Engineer: The target is a carboxypeptidase regulatory-like domain-containing protein, possibly just one domain of it: MIGRVISENTGQPLAHTTVRLAEVVRQGNEGAFVLDTAFSPGDITDDQGYFRFENVDAKEYVIVIGDVYNAYQIISEPSGKARVWKAEPDQVLDVGELRVNLSP

The starting design is a 92-residue minibinder: SYSKESIFYIIILEKIYNKLKEKVEKRRKELSKEELIFYEKVLVSLKDFRKLLIDNPNLKDSEIEEYHDIYQPKDFKSPHGGFLIGPFKDNQ

Structure prediction before any mutation:
């Protein structure tokens, strides 16, 4: 899985920022995403806002940008619902540019 | 009587609890003592929230959301772990 984080306020890359994959747990057409720091995949964006995850399990994920202890954002659809990505075992999933507003 | 939101949480919290408990037990040797203490607190919090919902069938959705925030382990600000749950519903 690869992508890039852009600051919505500045239009500039959001560098040195944590990106985590929260596993989806489903109940019918509803579900919850679960993020834990010991088991959830994590990466830190580079100087240009790029991140990558290698060997991601073939599961559904929600993307969380930032620090869950301070300031974070759940990547969501325009409706406000968390956006779900499905990782495939032998494919590189490009999630594109993710726009966030984590400024104080 | 239980709302749809209460029933959803009662079911999903049990699934999340069981998955987390299995992950912790399977990888116990990979976790530090401090991480194990943190995840045991998370497991207790999930169980307590679920029990609160079971014992209180007439909670409003707003009250359920307030309790979700109270039992959210983000209050366990620890260098050894963090835990976040966010419910969602797929659009059809």
């Amino acid at each position: 899985m690869i992508g890039r984080v852009i600051s919505e306020n500045t239009g500039q890359p959001l560098a040195h920022t944590t990106v985590r994959l929260a596993e989806v747990v489903r109940q019918g057409n509803e579900g919850a995403f679960v993020l834990d720091t010991a088991f959830s995949p994590g990466d830190i964006t580079d100087d240009q806002g790029y991140f990558r995850f290698e060997n991601v399990d073939a599961k559904e994920y929600v993307i969380v940008i930032g620090d869950v202890y301070n300031a974070y954002q759940i990547i969501s659809e325009p409706s406000g619902k968390a956006r779900v990505w499905k990782a495939e075992p032998d494919q590189v999933l490009d999630v594109g540019e993710l726009r966030v507003n984590l400024s104080p | 009587s239980y709302s749809k939101e209460s029933i959803f949480y009662i079911i999903i919290l049990e699934k999340i609890y069981n998955k987390l408990k299995e992950k912790v037990e399977k990888r116990r040797k990979e976790l530090s003592k401090e991480e194990l203490i943190f995840y045991e607190k998370v497991l207790v919090s999930l169980k307590d929230f679920r029990k609160l919902l079971i014992d209180n069938p007439n909670l409003k959705d707003s009250e359920i959301e307030e309790y979700h925030d109270i039992y959210q382990p983000k209050d366990f600000k620890s260098p050894h772990g963090g835990f976040l749950i966010g419910p969602f519903k797929d659009n059809q």

How does it sit?

Analyst: Every structure and binding effect here is computed, and none is measured. The binder's first helix lies along target Glu23, Val25, Gln27 and Phe39. Its strand, from Gly82 to Lys89, pairs backbone to backbone with target Gly31 through Thr37, and the preceding loop meets target Tyr69. This design is our first baseline.

Engineer: Does a candidate with binder Lys15 to Leu and Gly86 to Gln bind more poorly or more strongly?

Analyst: Predicted binding is comparable, so neither mutation is kept. On the helix, Leu15 gives up lysine's hydrogen bonds to target Gln27 and the Arg26 backbone. On the strand, Gln86 adds packing against target Phe33 and Ile74. The two effects may offset each other, or both may be small.

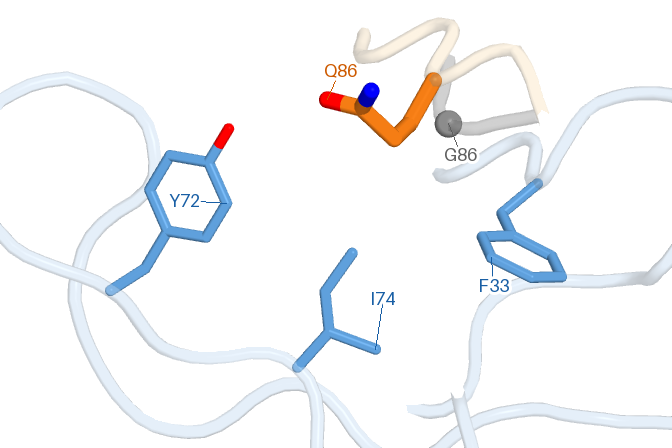
Binder Gly86 to Gln near target Phe33, Tyr72 and Ile74, with the old residue gray, the new orange and the target's residues blue. Each close-up shows one of several predicted models, with close polar atoms joined by dashes; the text counts only contacts that most of the models share.

Engineer: Suppose someone swaps Gly86 to Asn alone. Is that an upgrade?

Analyst: More of a wash, as modelled. Asn86 keeps the backbone bond to target Phe33 and rests against that residue, but binder Leu84 loses its own contact there.

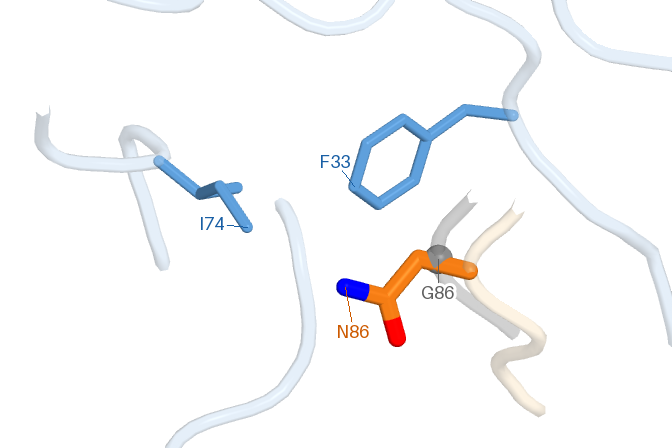
Binder Gly86 to Asn beside target Phe33 and Ile74.

Engineer: Is Lys15 to Glu expected to increase affinity?

Analyst: No, a decrease is expected. Glu15 still touches target Val25 but loses the hydrogen bonds to Arg26 and Gln27. The leucine candidate also lacks them, so negative charge near a backbone carbonyl may be the added cost.

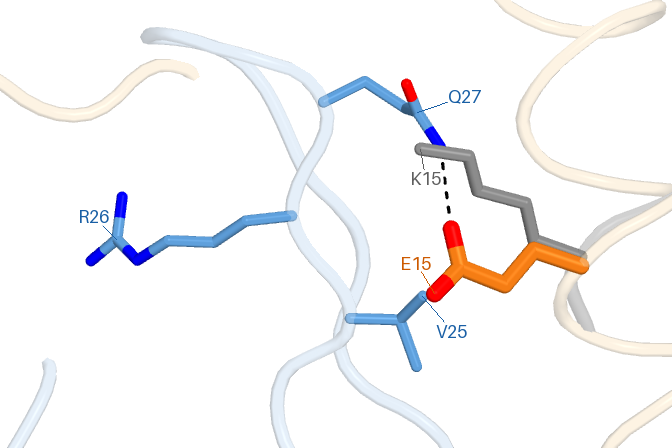
Binder Lys15 to Glu beside target Val25, Arg26 and Gln27.

Engineer: Is Ile16 to Met with Gly86 to Leu a neutral change?

Analyst: No, it is predicted to be very detrimental. Met16, on the first helix, keeps target Val34 but loses Val25, and binder Lys23 loses its salt bridge to target Glu23. Leu86 makes the same contacts as glutamine there, which points toward methionine as the problem without isolating it.

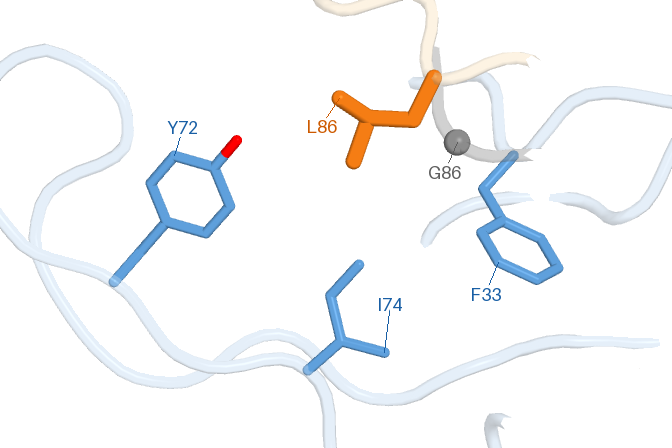
Binder Gly86 to Leu near target Phe33, Tyr72 and Ile74.

Engineer: If the binder carries Leu31 to Tyr and Lys89 to Asn, does binding get stronger?

Analyst: No, predicted binding weakens sharply. Asn89 forfeits the strand's salt bridge to target Glu30. Loop residue Tyr31 still meets target Phe39, but binder Leu20 and Val24 no longer do, perhaps displaced by the larger ring. Either mutation could be responsible.

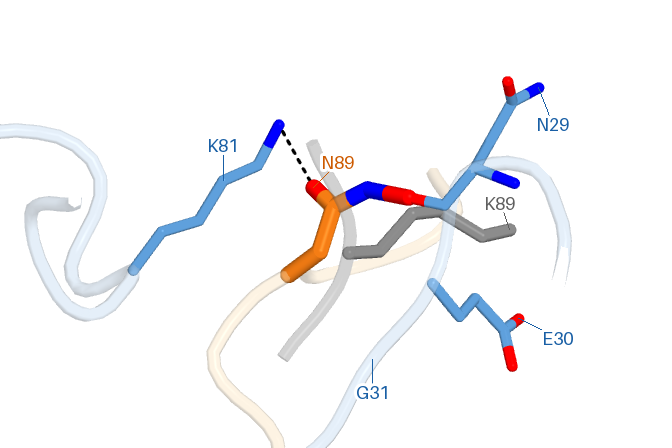
Binder Lys89 to Asn near target Asn29, Glu30 and Lys81.

Engineer: What does Phe76 to Tyr do to affinity?

Analyst: It leaves predicted affinity about where it is. This loop position goes from grazing target Tyr69 to resting against it, apparently too little to matter.

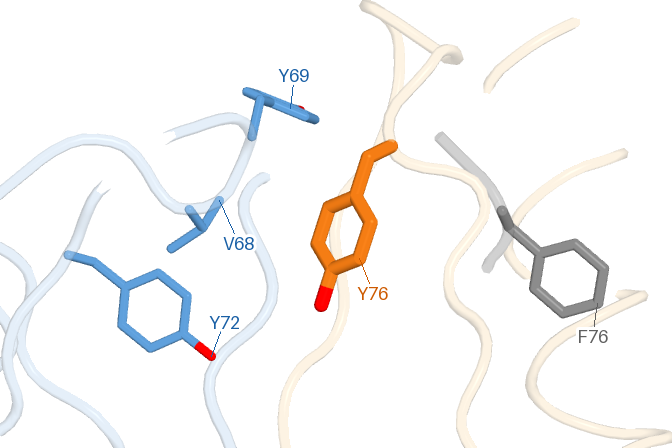
Binder Phe76 to Tyr near target Val68, Tyr69 and Tyr72, with the old binder overlaid on the new pose.

Engineer: Is the Ile12 to Met candidate weaker or stronger than the baseline?

Analyst: It is predicted to be weaker. Met12 keeps the helix's contact with target Val25 and also reaches Arg26, Gln27 and Gly31, so the contacts don't explain the drop. Possibly the stiffer, branched isoleucine fits better.

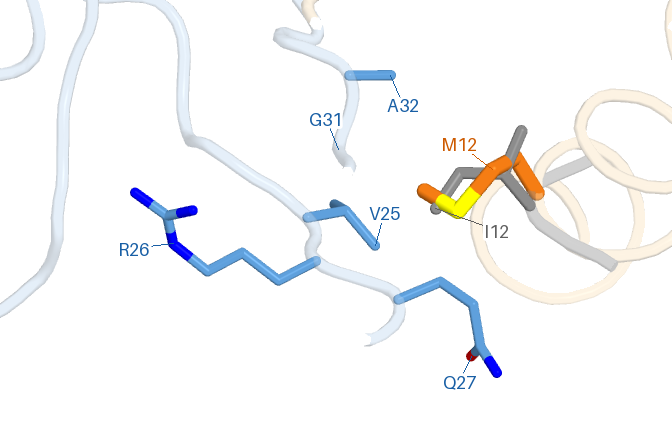
Binder Ile12 to Met among target Val25, Arg26, Gln27 and Gly31.

Engineer: Would Phe83 to Glu be an upgrade?

Analyst: No, a predicted downgrade. Glu83 gains hydrogen bonds to target Thr37 but gives up the ring's packing on target Val34, while binder Gly82 loses its own bonds to that threonine. The new polar contacts seem a poor trade for hydrophobic cover and strand pairing.

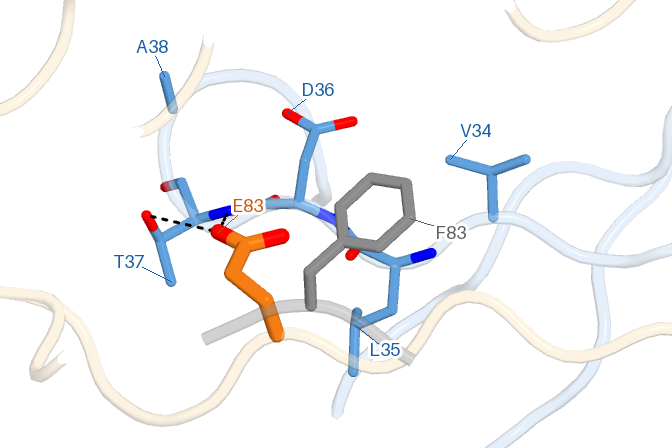
Binder Phe83 to Glu beside target Val34, Asp36 and Thr37.

Engineer: Should we expect Ile85 to Phe to raise affinity?

Analyst: No real change is expected. The ring reaches from the strand to target Val34, but binder Lys89 and Asp90 lose their salt bridges, which may cancel the gain.

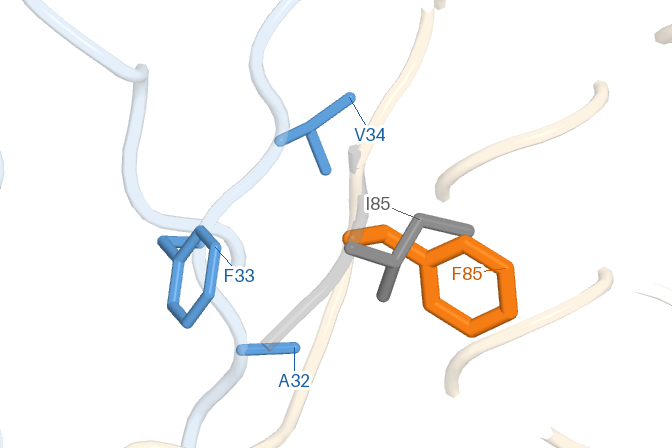
Binder Ile85 to Phe beside target Ala32, Phe33 and Val34.

Engineer: Is Gly82 to Phe neutral for binding?

Analyst: No, it is predicted to be highly beneficial, and this candidate becomes the baseline. Glycine offers only backbone hydrogen bonds. Phenylalanine keeps those to target Thr37 and sets its ring among target Leu35, Val68, Tyr69 and Tyr72, probably burying a hydrophobic patch that glycine leaves open.

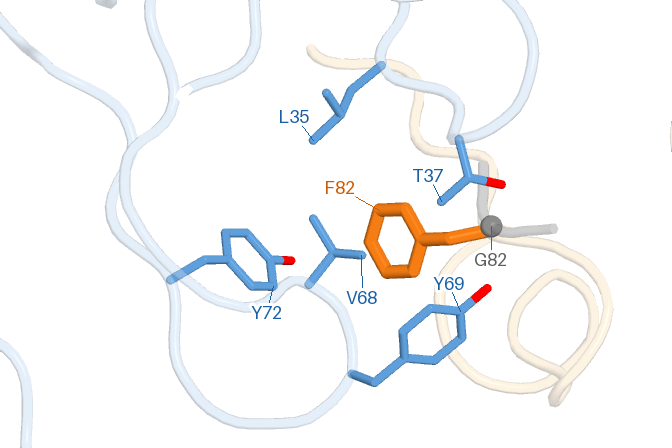
Binder Gly82 to Phe with target Leu35, Thr37, Val68, Tyr69 and Tyr72.

Engineer: If that baseline carries Ile12 to Val, does binding strengthen?

Analyst: No, it is predicted to weaken. Valine is branched too, but it is one carbon smaller and no longer reaches target Val25, so length appears to matter.

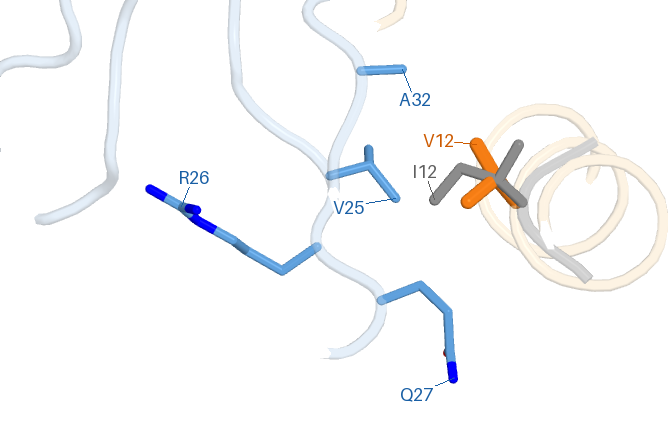
Binder Ile12 to Val near target Val25, Gln27 and Ala32.

Engineer: How does Asp90 to Arg affect affinity?

Analyst: It reduces the computed affinity. In the baseline, this loop aspartate forms salt bridges with target Arg26 and Lys81 and a backbone bond with Asn29. Arginine holds no lasting contact, plausibly because those positive residues repel it.

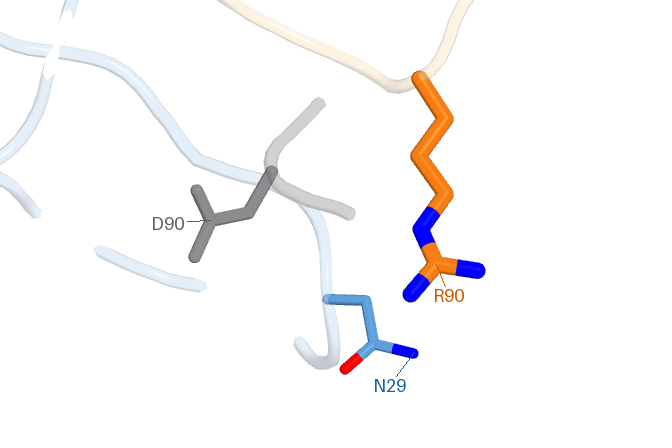
Binder Asp90 to Arg near target Asn29, with the old binder overlaid on the new pose.

Engineer: Does Ile12 to Ala make a poorer binder or a better one?

Analyst: A far poorer one, by prediction. Ala12 loses hold of the target, and binder Phe82 and Lys89 lose their packing on target Leu35 and salt bridge to target Glu30, respectively. Alongside valine, this suggests a cost that grows as the side chain shrinks.

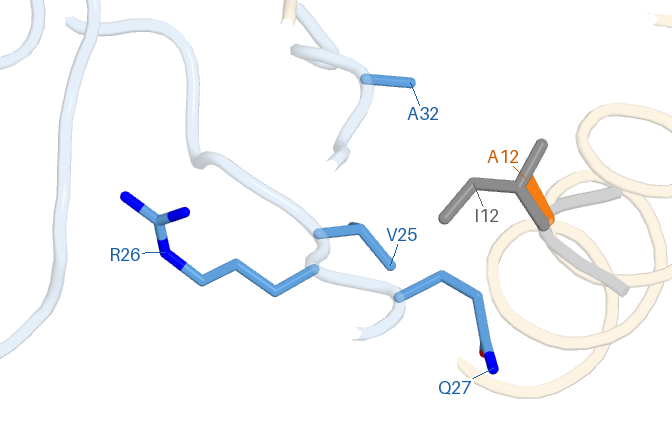
Binder Ile12 to Ala near target Val25, Arg26 and Gln27.

Engineer: Suppose Lys19 to Phe goes in. Is that an upgrade?

Analyst: No, a large downgrade in modelled binding. The ring touches target Glu23, Val25 and Val34 but cannot replace lysine's salt bridge to that glutamate. One helical turn away, binder Lys15 also loses its hydrogen bonds, suggesting that the bulk disturbs its neighbours.

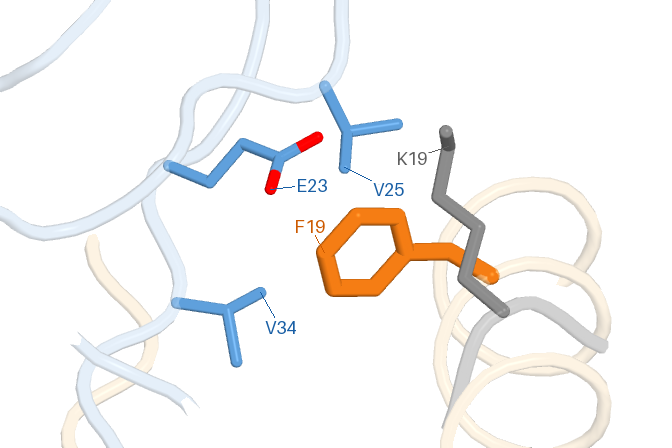
Binder Lys19 to Phe beside target Glu23, Val25 and Val34.

Engineer: Are Ser78 to Tyr and Phe82 to Trp together expected to increase affinity?

Analyst: No, a decrease is expected. Loop residue Tyr78 keeps its backbone bond to target Tyr69 and adds packing there. Trp82 spreads onto target Arg20, Asp36 and Thr37 but loses Tyr72. Tryptophan may be too large for the patch, though the pair leaves that uncertain.

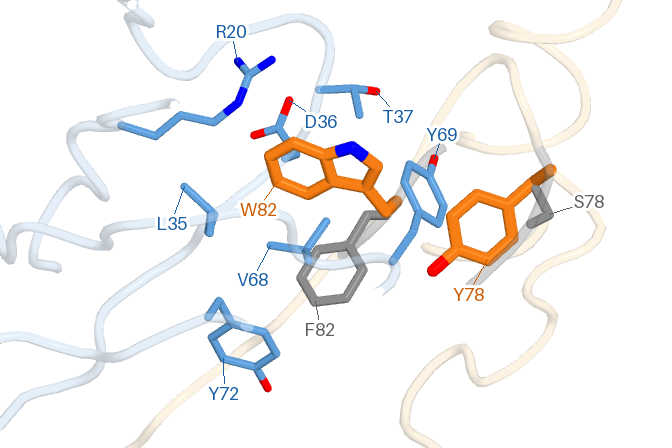
Binder Phe82 to Trp and Ser78 to Tyr near target Arg20, Leu35, Tyr69 and Tyr72.

Engineer: Is Lys19 to Gln with Ser78 to Leu neutral?

Analyst: No, the predicted harm is large. Gln19 loses the salt bridge to target Glu23, Leu78 loses the bond to target Tyr69, and binder Phe82 unpairs from target Thr37. Both replacements at position 19 fit a need for positive charge, although this one is not isolated.

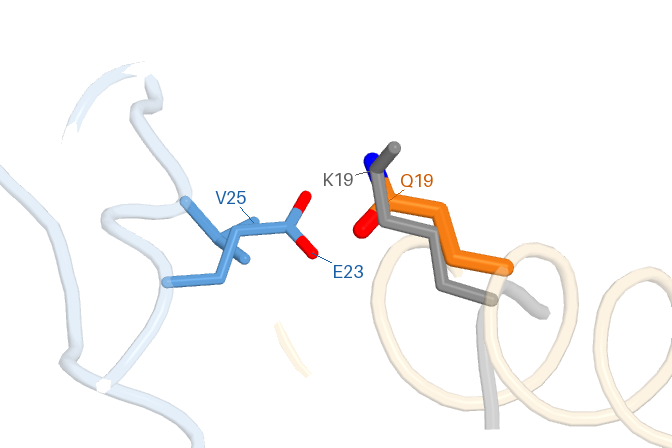
Binder Lys19 to Gln beside target Glu23 and Val25.

Engineer: With Leu84 to Ser and Pro87 to Thr, does binding get stronger?

Analyst: Yes, it is predicted to, and both strand mutations join the baseline. Ser84 keeps the backbone bond to target Leu35 but loses packing on Tyr72, while Thr87, like proline, only brushes the target. These contacts don't explain the gain. Removing proline might relax the strand, but neither mutation can be credited alone.

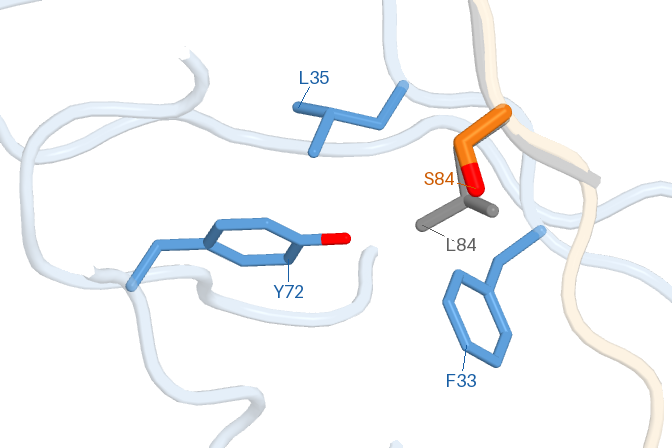
Binder Leu84 to Ser near target Phe33, Leu35 and Tyr72.

Engineer: Which design comes out best overall?

Analyst: The one carrying Gly82 to Phe, Leu84 to Ser and Pro87 to Thr, predicted to bind far better than the start, with a confidently modelled interface: SYSKESIFYIIILEKIYNKLKEKVEKRRKELSKEELIFYEKVLVSLKDFRKLLIDNPNLKDSEIEEYHDIYQPKDFKSPHGFFSIGTFKDNQ

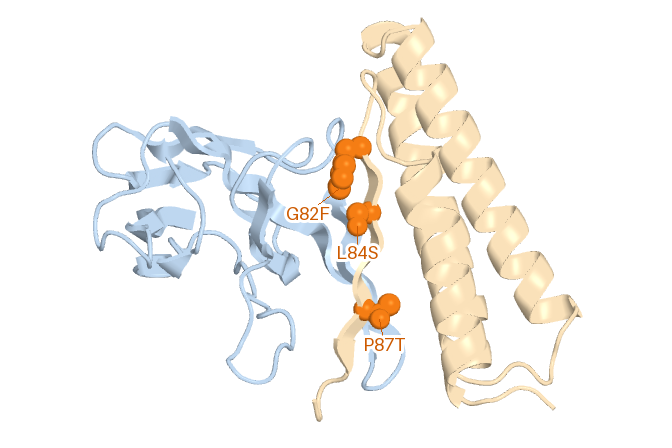
The final complex, with the target pale blue, the binder pale orange and side chains that differ from the start as orange spheres.

Engineer: What does this target want from a binder?

Analyst: The predictions favor a strand paired with target Gly31 through Thr37, with binder Phe82 against target Leu35, Val68, Tyr69 and Tyr72, and binder Phe83 over target Val34. Binder Ser84 and Thr87 are favored as a pair. On the helix, the predictions favor Ile12 against target Val25, Lys19 opposite target Glu23, and preserved packing around target Phe39. Near the binder's end, they favor acidic Asp90 facing target Arg26, and probably Lys89 facing target Glu30.

They argue against shrinking binder Ile12 or replacing it with methionine, putting glutamate at 15 or 83, removing the charge at 19, and reversing it at 90. Extra packing at binder positions 76, 85 or 86 brings no predicted benefit.